# Editing an antibody Fv against a VOC family protein

The target, a VOC family protein from Pseudomonadota: MIGLDHLVIRCRDHDTMARFYCDVIGGTVDRHNEPIGLLQIRVGAHLVDLITVDGKLGQRGGVAPGQEGRNLDHFAIQITPFDDEALRAHLAAHNVTIVESGDRYGAEGSGPSIYCLDPEDNIVELKGPSDGVRAANRSETRKQRKL

The starting Fv: VH: EVKLHQSGAELVNPGASVKISCKAPGYALNTYFMEWVKQRPGHGLEWIGEISLDGLFANYNEKFKDKATFTADTSSNTAYMQLSSLTSDDSAVYYCAKAGFNYWGQGTTVTVSS VL: DIELTQSPSSMYASLGERVTITCKASQDINKNLNWFQQKPGKSPKTLIYHADKLADGVPSRFSGSGSGQDYSLIISSLEFEDMGIYYCLQLKSKPYTFGGGTKLELK

Predicted starting complex, target first:
Amino acid sequence: MIGLDHLVIRCRDHDTMARFYCDVIGGTVDRHNEPIGLLQIRVGAHLVDLITVDGKLGQRGGVAPGQEGRNLDHFAIQITPFDDEALRAHLAAHNVTIVESGDRYGAEGSGPSIYCLDPEDNIVELKGPSDGVRAANRSETRKQRKL
Amino acid sequence: EVKLHQSGAELVNPGASVKISCKAPGYALNTYFMEWVKQRPGHGLEWIGEISLDGLFANYNEKFKDKATFTADTSSNTAYMQLSSLTSDDSAVYYCAKAGFNYWGQGTTVTVSS
Amino acid sequence: DIELTQSPSSMYASLGERVTITCKASQDINKNLNWFQQKPGKSPKTLIYHADKLADGVPSRFSGSGSGQDYSLIISSLEFEDMGIYYCLQLKSKPYTFGGGTKLELK
Repeated sequence: MIGLDHLVIRCRDHDTMARFYCDVIGGTVDRHNEPIGLLQIRVGAHLVDLITVDGKLGQRGGVAPGQEGRNLDHFAIQITPFDDEALRAHLAAHNVTIVESGDRYGAEGSGPSIYCLDPEDNIVELKGPSDGVRAANRSETRKQRKL
Repeated sequence: EVKLHQSGAELVNPGASVKISCKAPGYALNTYFMEWVKQRPGHGLEWIGEISLDGLFANYNEKFKDKATFTADTSSNTAYMQLSSLTSDDSAVYYCAKAGFNYWGQGTTVTVSS
Repeated sequence: DIELTQSPSSMYASLGERVTITCKASQDINKNLNWFQQKPGKSPKTLIYHADKLADGVPSRFSGSGSGQDYSLIISSLEFEDMGIYYCLQLKSKPYTFGGGTKLELK
């Protein structure tokens, strides 16, 4: 297993979401399959997929995401370099809402984070480089799961 | 600094069409949408609409949906706006802009003669 | 459509004077508001973005404030090069809309 390949987010509006994930996050449109309501945006080595709620793929998810039921709590994108002042100025220049910030523990350890909203109120965490200190290894617990 | 370059002034007859170009430099911050703005004396600034430079999305201000048509050429990083069925009300300076209106073209003056 | 009402539509001010220009939105725009300066024959130039952030290269005598529906552009001490027309722009929702402008002239 290498890692996460992509995320799929249900959305109402491809063009507004493409603006955010291209301009704010720095992704690029990888593929657009309009007949099935799919827009794929490459973010680094991975994809953020956007499917329209009323399109062929998105209809199976039922009610559109909103305050009573979000796509997910949040997801995080690693950002390098992480210059807090420059990043906040970048977000402000694109009129992006910041909902909180602080140090967070992630896959590579603790580092600075800023949480912002995409145009449809999904929470996106922008996580900076980690200090390299990871939590204790739990591999012995996993080995003991064998019966 | 970063400059958007627009095509030159146009003097045109009523009922004709005109096509304005706007080229973004390839080294600039490559924001997804190009914005189009109209400025007419006494009417201030009006947002006409926007087009993504890959041509996938175009959004028009309803006021201009029957007047303006956007196209884009990704290979040259150039957006185009065509204005059709020109009247004296279309005489104005037209601007392109990018990056949340941080970068503007120099403007293209369109004069509709009578 | 979100309407932006700028006040005043024009004004005279003296060098060194503190100038305040207001922009009122017809609904909450959550600081999605930019301020621009335009001199005769020139393209608009960004002064303030996100209601209160100073754009690069803009003198510190310019500032912005506000939230919700009510926003202000402030020039702490007017200088000769500050003459021109000032516009606000909301970026909260499409269609994006500009204020009617404020013409600033030397007294």

The site spans two helical stretches of the target, H14 to D23 and A89 to H94, along with strand residues such as V29, H32 and L39 and loop residues such as N95 and P119. Antibody residues are labelled heavy or light and numbered sequentially along each chain; unlabelled residues are the target's. Every structure and every effect on binding here comes from computation, with no experiment behind it.

## CDR-H2 and the light-chain contacts

Step 1 combines heavy F57Y and light N30R. Heavy F57 rests against target H14, D15, H32 and L39, while light N30 only grazes T97. The pair is a predicted gain for binding and becomes the current lead. Heavy Y57 hydrogen-bonds to D15 and extends its contact to A18 and V29, and light R30 forms a salt bridge with D121. Each offers a partner to a target carboxylate, though this step cannot divide the credit.

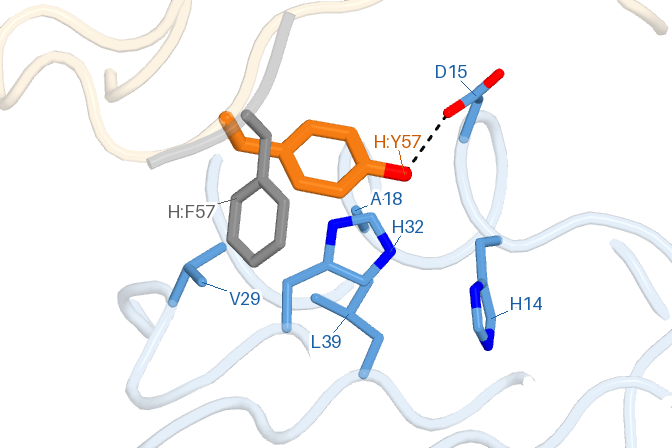
Heavy F57Y near target H14, D15, A18, V29, H32 and L39, with the old binder laid onto the new pose (old side chain gray, new orange, target blue). Each close-up shows one of several predicted models, with close polar atoms joined by dashes; some don't hold up in repeat predictions, and the text doesn't count them.

Step 2 is light Y49Q, at a framework tyrosine lying against target A92 and A93. Predicted binding goes sharply downward, so the edit is dropped. The variant cannot be placed reliably on the target. A flexible, polar glutamine is probably a poor cover for those alanine methyl groups.

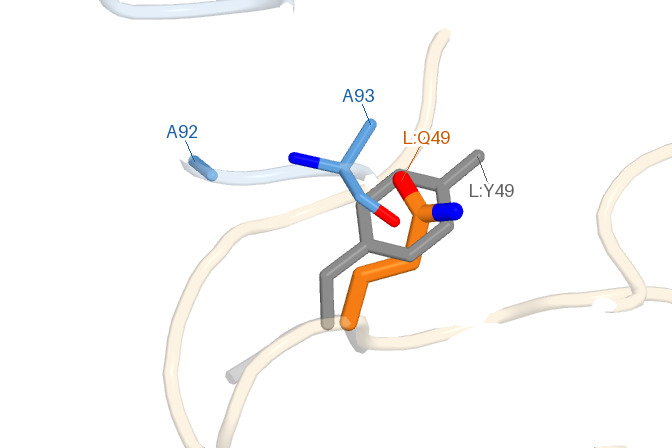
Light Y49Q beside target A92 and A93, with the variant laid onto the earlier design's pose.

Step 3 pairs heavy T31S with light K92R. Heavy T31 brushes target D23 and H94, and light K92 brushes T16 and P119. The variant's predicted affinity increases, and both edits are kept. Heavy S31 stays marginal, while light R92 hydrogen-bonds to the P119 backbone. Arginine's broad hydrogen-bonding tip is a plausible cause, but neither edit is tested alone.

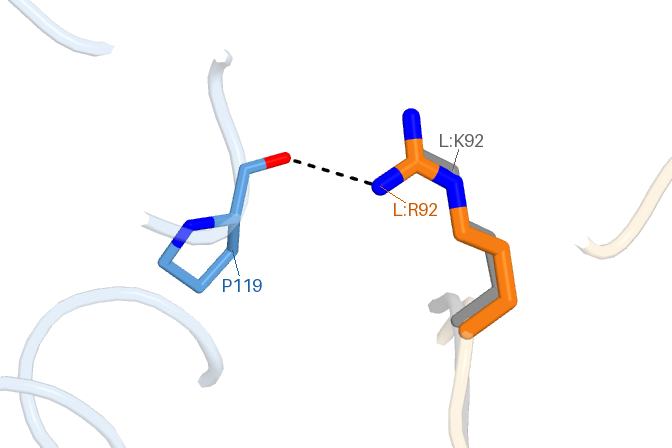
Light K92R beside target P119.

## CDR-H1, CDR-L3 and the light framework

Step 4 is heavy Y32K. The tyrosine covers target C22, T28 and V29, hydrogen-bonds to the V29 backbone, and bonds to D23 through its own backbone. Grafting lysine onto the current lead is predicted to loosen its grip greatly, and the tyrosine stays. No dependable bound structure emerges. The likely problem is a charged, narrow side chain on a largely uncharged patch that a ring covers well.

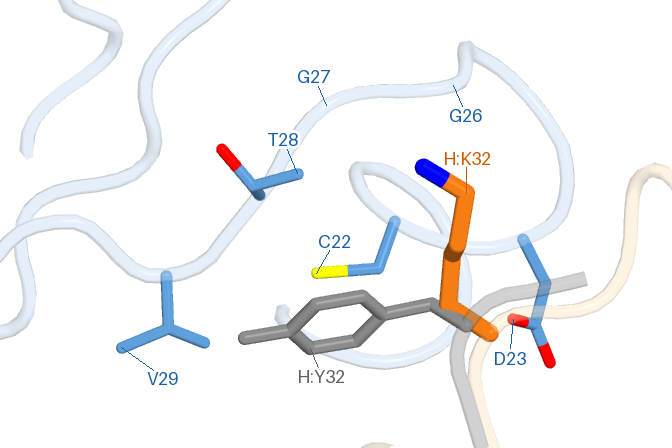
Heavy Y32K among target C22, D23, G26, G27, T28 and V29.

Step 5 is light P95Y, at a proline with no consistent target contact. With this edit the complex is predicted to form more readily, so it carries forward. The tyrosine makes no consistent contact either. However, the light S93 backbone now bonds to target R19, light K94 meets D13 and heavy E50 settles against R19, while heavy E35 loses its R19 salt bridge. The benefit looks indirect, perhaps from a reshaped CDR-L3.

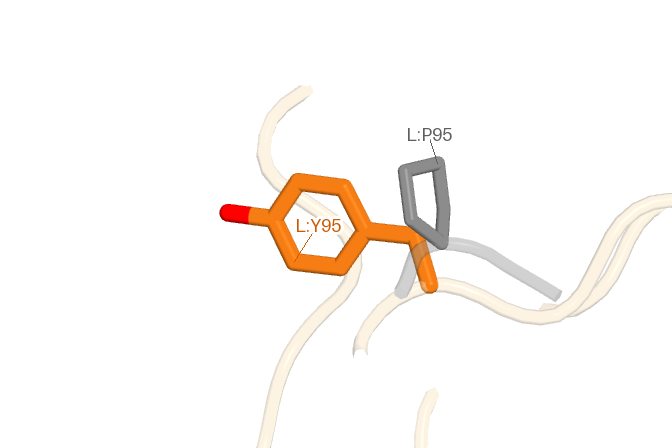
Light P95Y, with no target residue close enough to draw.

Step 6 is light Y49F, again at the ring over target A92 and A93. It is computed to be binding-neutral, and the current lead keeps tyrosine. Phenylalanine covers the same alanines. Taken with the glutamine result, this suggests that the ring matters and the hydroxyl is dispensable.

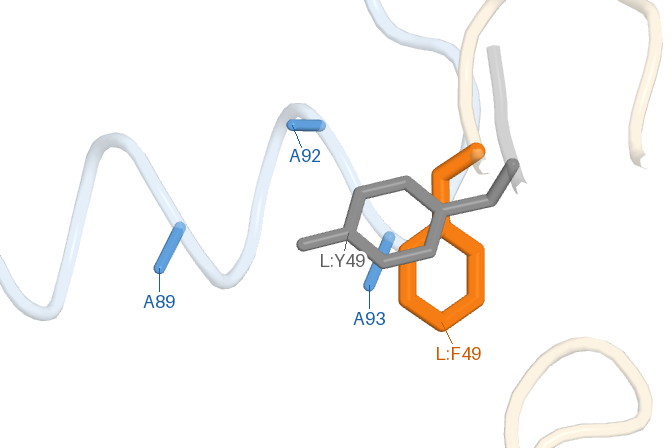
Light Y49F beside target A89, A92 and A93.

## The heavy chain around D15 and V29

Step 7 is heavy N59Y, where the asparagine sits against target D15. Predicted binding heads steeply downward, and the edit is discarded. Heavy Y59 still touches D15, but heavy Y57 loses its close fit against D15 and its bond to that residue's backbone. Light K94 also loses its salt bridge with D13. A rigid ring here seems to crowd its neighbours out of position.

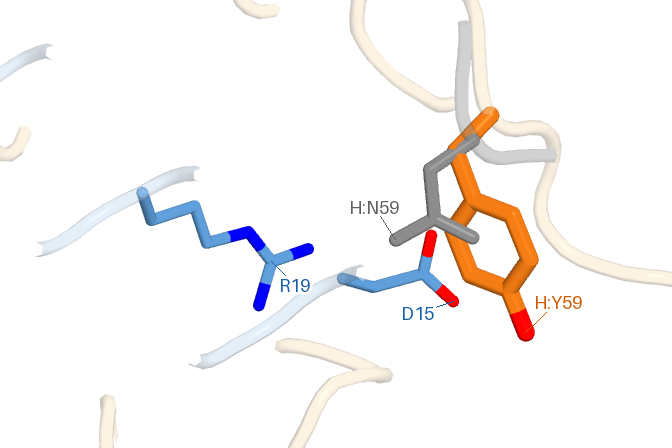
Heavy N59Y beside target D15 and R19.

Step 8 is the reversion heavy Y57F. The tyrosine hydrogen-bonds to both the side chain and backbone of target D15 and touches H14, A18, V29, H32 and L39. Modelled affinity decreases, so tyrosine remains. Phenylalanine keeps H14, D15, H32 and L39 but gives up the hydrogen bonds and the reach to A18 and V29. This isolates the hydroxyl as useful, and suggests it contributed in step 1.

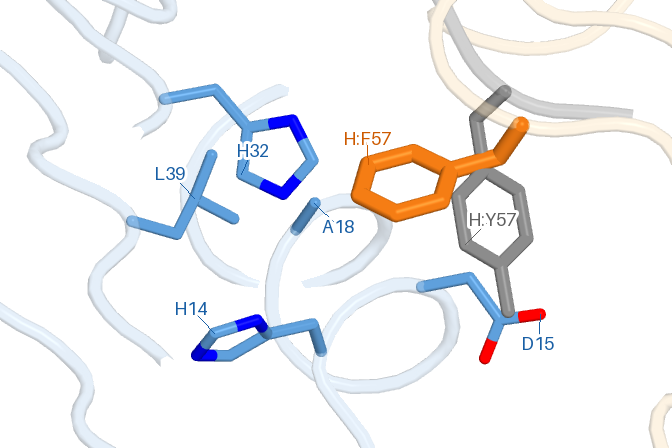
Heavy Y57F near target H14, D15, A18, H32 and L39, with the old binder laid onto the new pose.

Step 9 is heavy Y32I, replacing the ring that spans target C22, T28 and V29. It is expected to loosen the current lead's grip and is not kept. Isoleucine retains C22, T28 and the backbone bond to D23, but loses V29, and new contacts from heavy S31 and F33 do not compensate. The loss is milder than with lysine, so nonpolar bulk apparently does part of the job, with tyrosine's length and hydroxyl adding the rest.

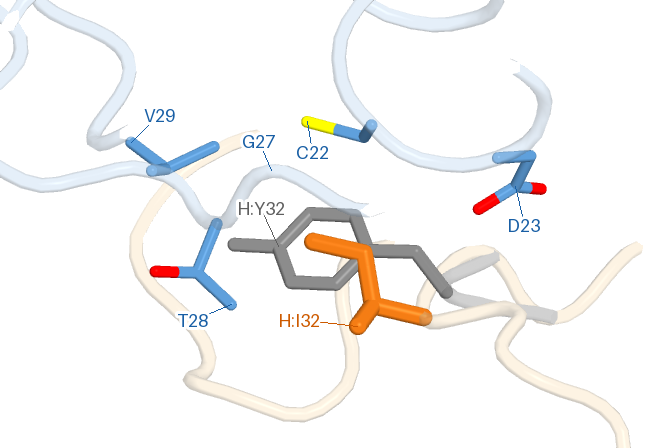
Heavy Y32I among target C22, D23, G27, T28 and V29.

## The H94 and N95 corner

Step 10 is heavy G100A, at a CDR-H3 glycine with no stable target contact. The complex is predicted to form more readily, and this becomes the current lead. The added methyl meets target H94 and heavy N102 gains a bond to the A93 backbone, although light H50 loses a hydrogen bond to N95. Alanine probably fills a small gap and may also steady the loop.

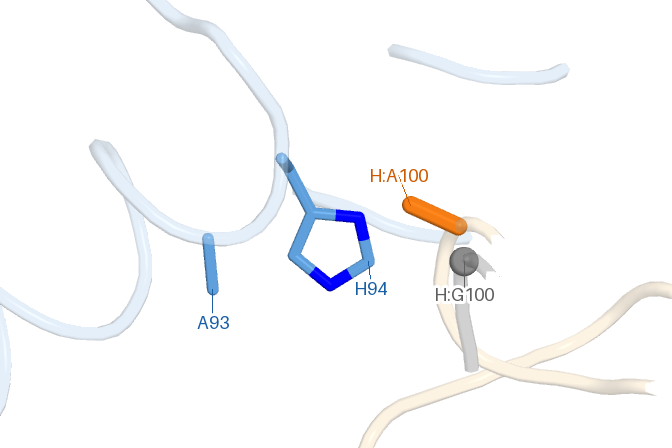
Heavy G100A beside target A93 and H94.

Step 11 is light L33F, at a leucine whose backbone hydrogen-bonds to target N95. The edit is binding-neutral in the prediction, so leucine stays. Phenylalanine makes the same bond, as one might expect of a contact that does not use the side chain.

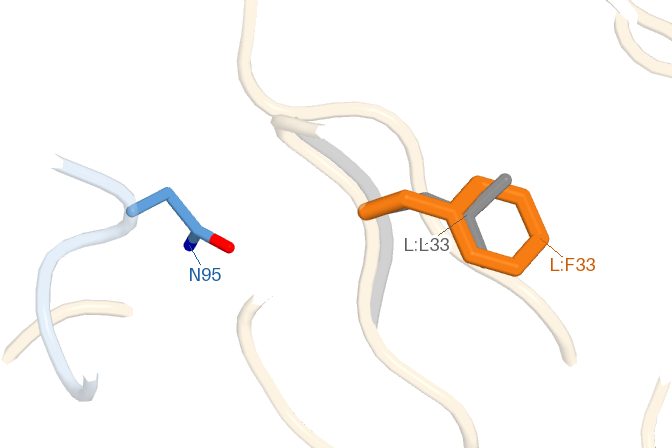
Light L33F beside target N95.

## CDR-H2 and its partners

Step 12 combines heavy D54N and light K53V. Heavy D54 skims target T28 and V29, and light K53 skims A92. Predicted binding moves in neither direction, and neither edit is kept. Heavy N54 bonds to the V29 backbone and light V53 nestles against A92, but heavy Y32 loses its hold on V29. The new contacts may simply replace old ones.

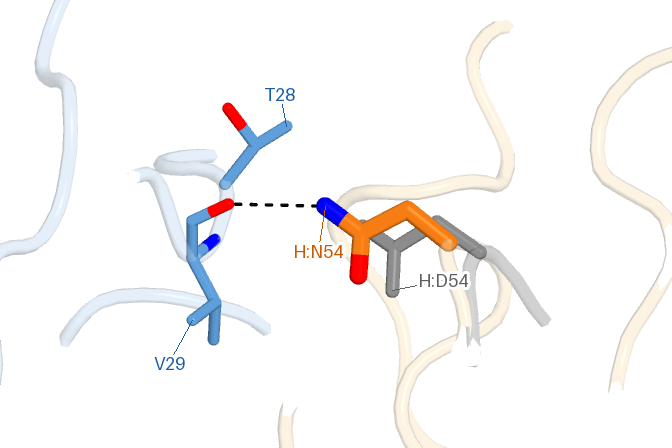
Heavy D54N beside target T28 and V29.

Step 13 pairs heavy Y32S and heavy Y57D, changing the tyrosine over target C22, T28 and V29 and the one bonded to D15. Predicted affinity decreases greatly, and the current lead stands. The variant has no trustworthy placement. Both rings are gone and an aspartate would face the acidic D15, so either edit could be responsible.

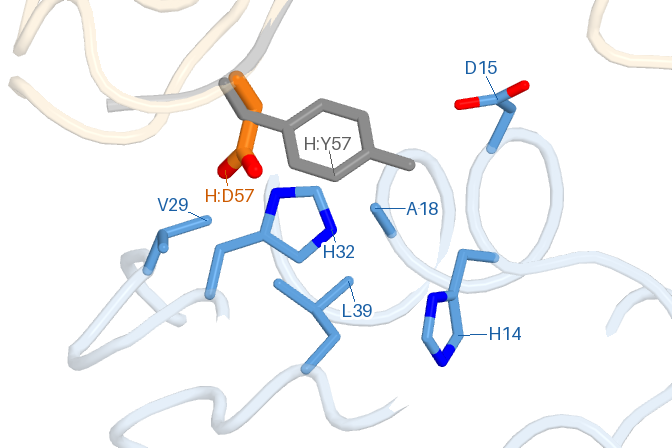
Heavy Y57D near target H14, D15, A18, V29, H32 and L39, with the variant laid onto the earlier design's pose.

Step 14 combines heavy N59K and light N32T, whose asparagines touch target D15 and N95 respectively. Grafting them on leaves the modelled grip essentially unchanged, and they are not adopted. Light T32 still touches N95. Heavy K59 forms a salt bridge with D15 while light K94 loses its own, which looks like one lysine taking over from another. Unlike tyrosine, a long but flexible side chain seems to fit at heavy 59.

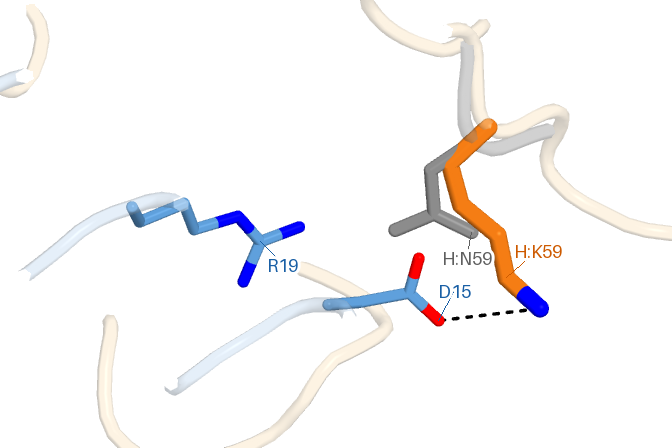
Heavy N59K beside target D15 and R19.

Step 15 pairs heavy L56P with heavy Y57D. The leucine leans on target V29, and the tyrosine stretches from D15 to L39. The complex is predicted to form far less readily, so both are dropped. Its bound arrangement is too uncertain to read. The aspartate shared with step 13 is a suspect, but proline could also distort CDR-H2.

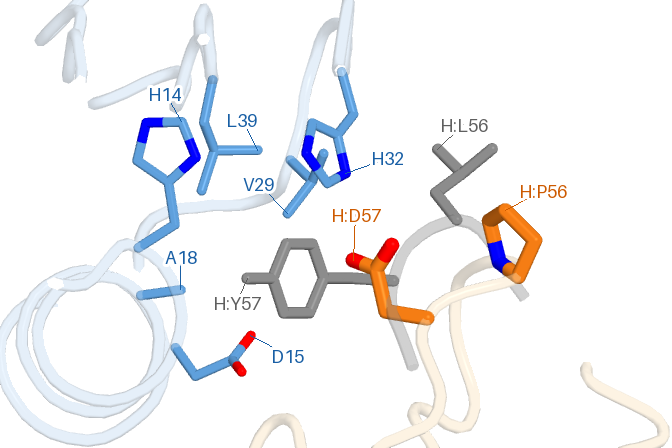
Heavy Y57D and L56P near target H14, D15, A18, V29, H32 and L39.

Step 16 combines heavy S31K and heavy Y57P. The serine just reaches target D23, while the tyrosine bonds to D15 and covers A18, V29, H32 and L39. The pair is a large predicted loss for binding and is not kept. Heavy K31 remains peripheral and heavy P57 touches only H32. Heavy Y32 and F33 also lose hydrogen bonds, to V29 and D23 respectively. Losing the ring is the likelier cause, though it is not isolated.

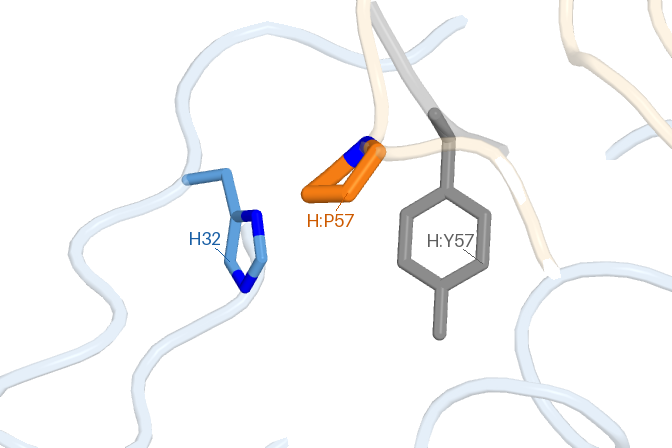
Heavy Y57P beside target H32, with the old binder laid onto the new pose.

## The whole interface

The best design is the one from step 10, carrying heavy T31S, F57Y and G100A with light N30R, K92R and P95Y. It is predicted to bind far better than the start, with a confidently modelled interface.

Its sequence: VH: EVKLHQSGAELVNPGASVKISCKAPGYALNSYFMEWVKQRPGHGLEWIGEISLDGLYANYNEKFKDKATFTADTSSNTAYMQLSSLTSDDSAVYYCAKAAFNYWGQGTTVTVSS VL: DIELTQSPSSMYASLGERVTITCKASQDIRKNLNWFQQKPGKSPKTLIYHADKLADGVPSRFSGSGSGQDYSLIISSLEFEDMGIYYCLQLRSKYYTFGGGTKLELK

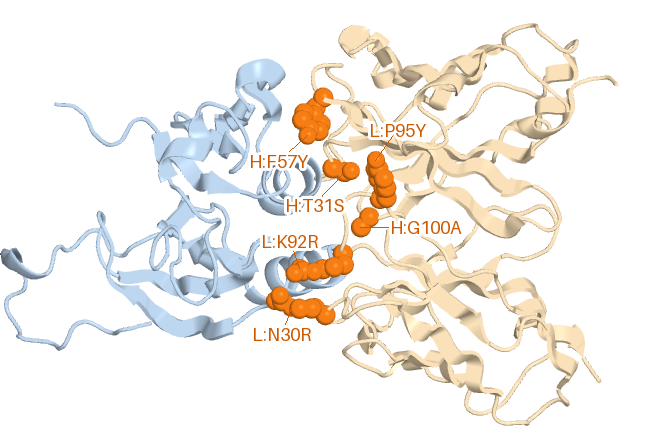
The final complex, with the target pale blue, the binder pale orange and side chains that differ from the start as orange spheres.

The predictions favor an interface built on aromatic rings: tyrosine at heavy 57 to bond with target D15 and cover the nearby strands, tyrosine at heavy 32 to span C22 to V29, and tyrosine or phenylalanine at light 49 over A92 and A93. They also favor alanine over glycine at heavy 100, against H94, and tyrosine over proline at light 95, apparently for indirect reasons.

Around that core, the favored design matches charges, with light R30 at target D121, light K94 at D13 and D15, and heavy E50 at R19, while light R92 bonds to the P119 backbone. The arginines at light 30 and 92 each arrived with another edit, so their own worth is less certain. The predictions argue against replacing the core rings with nonaromatic side chains, adding a bulky ring at heavy 59, or expecting much from a new contact that merely displaces an existing one.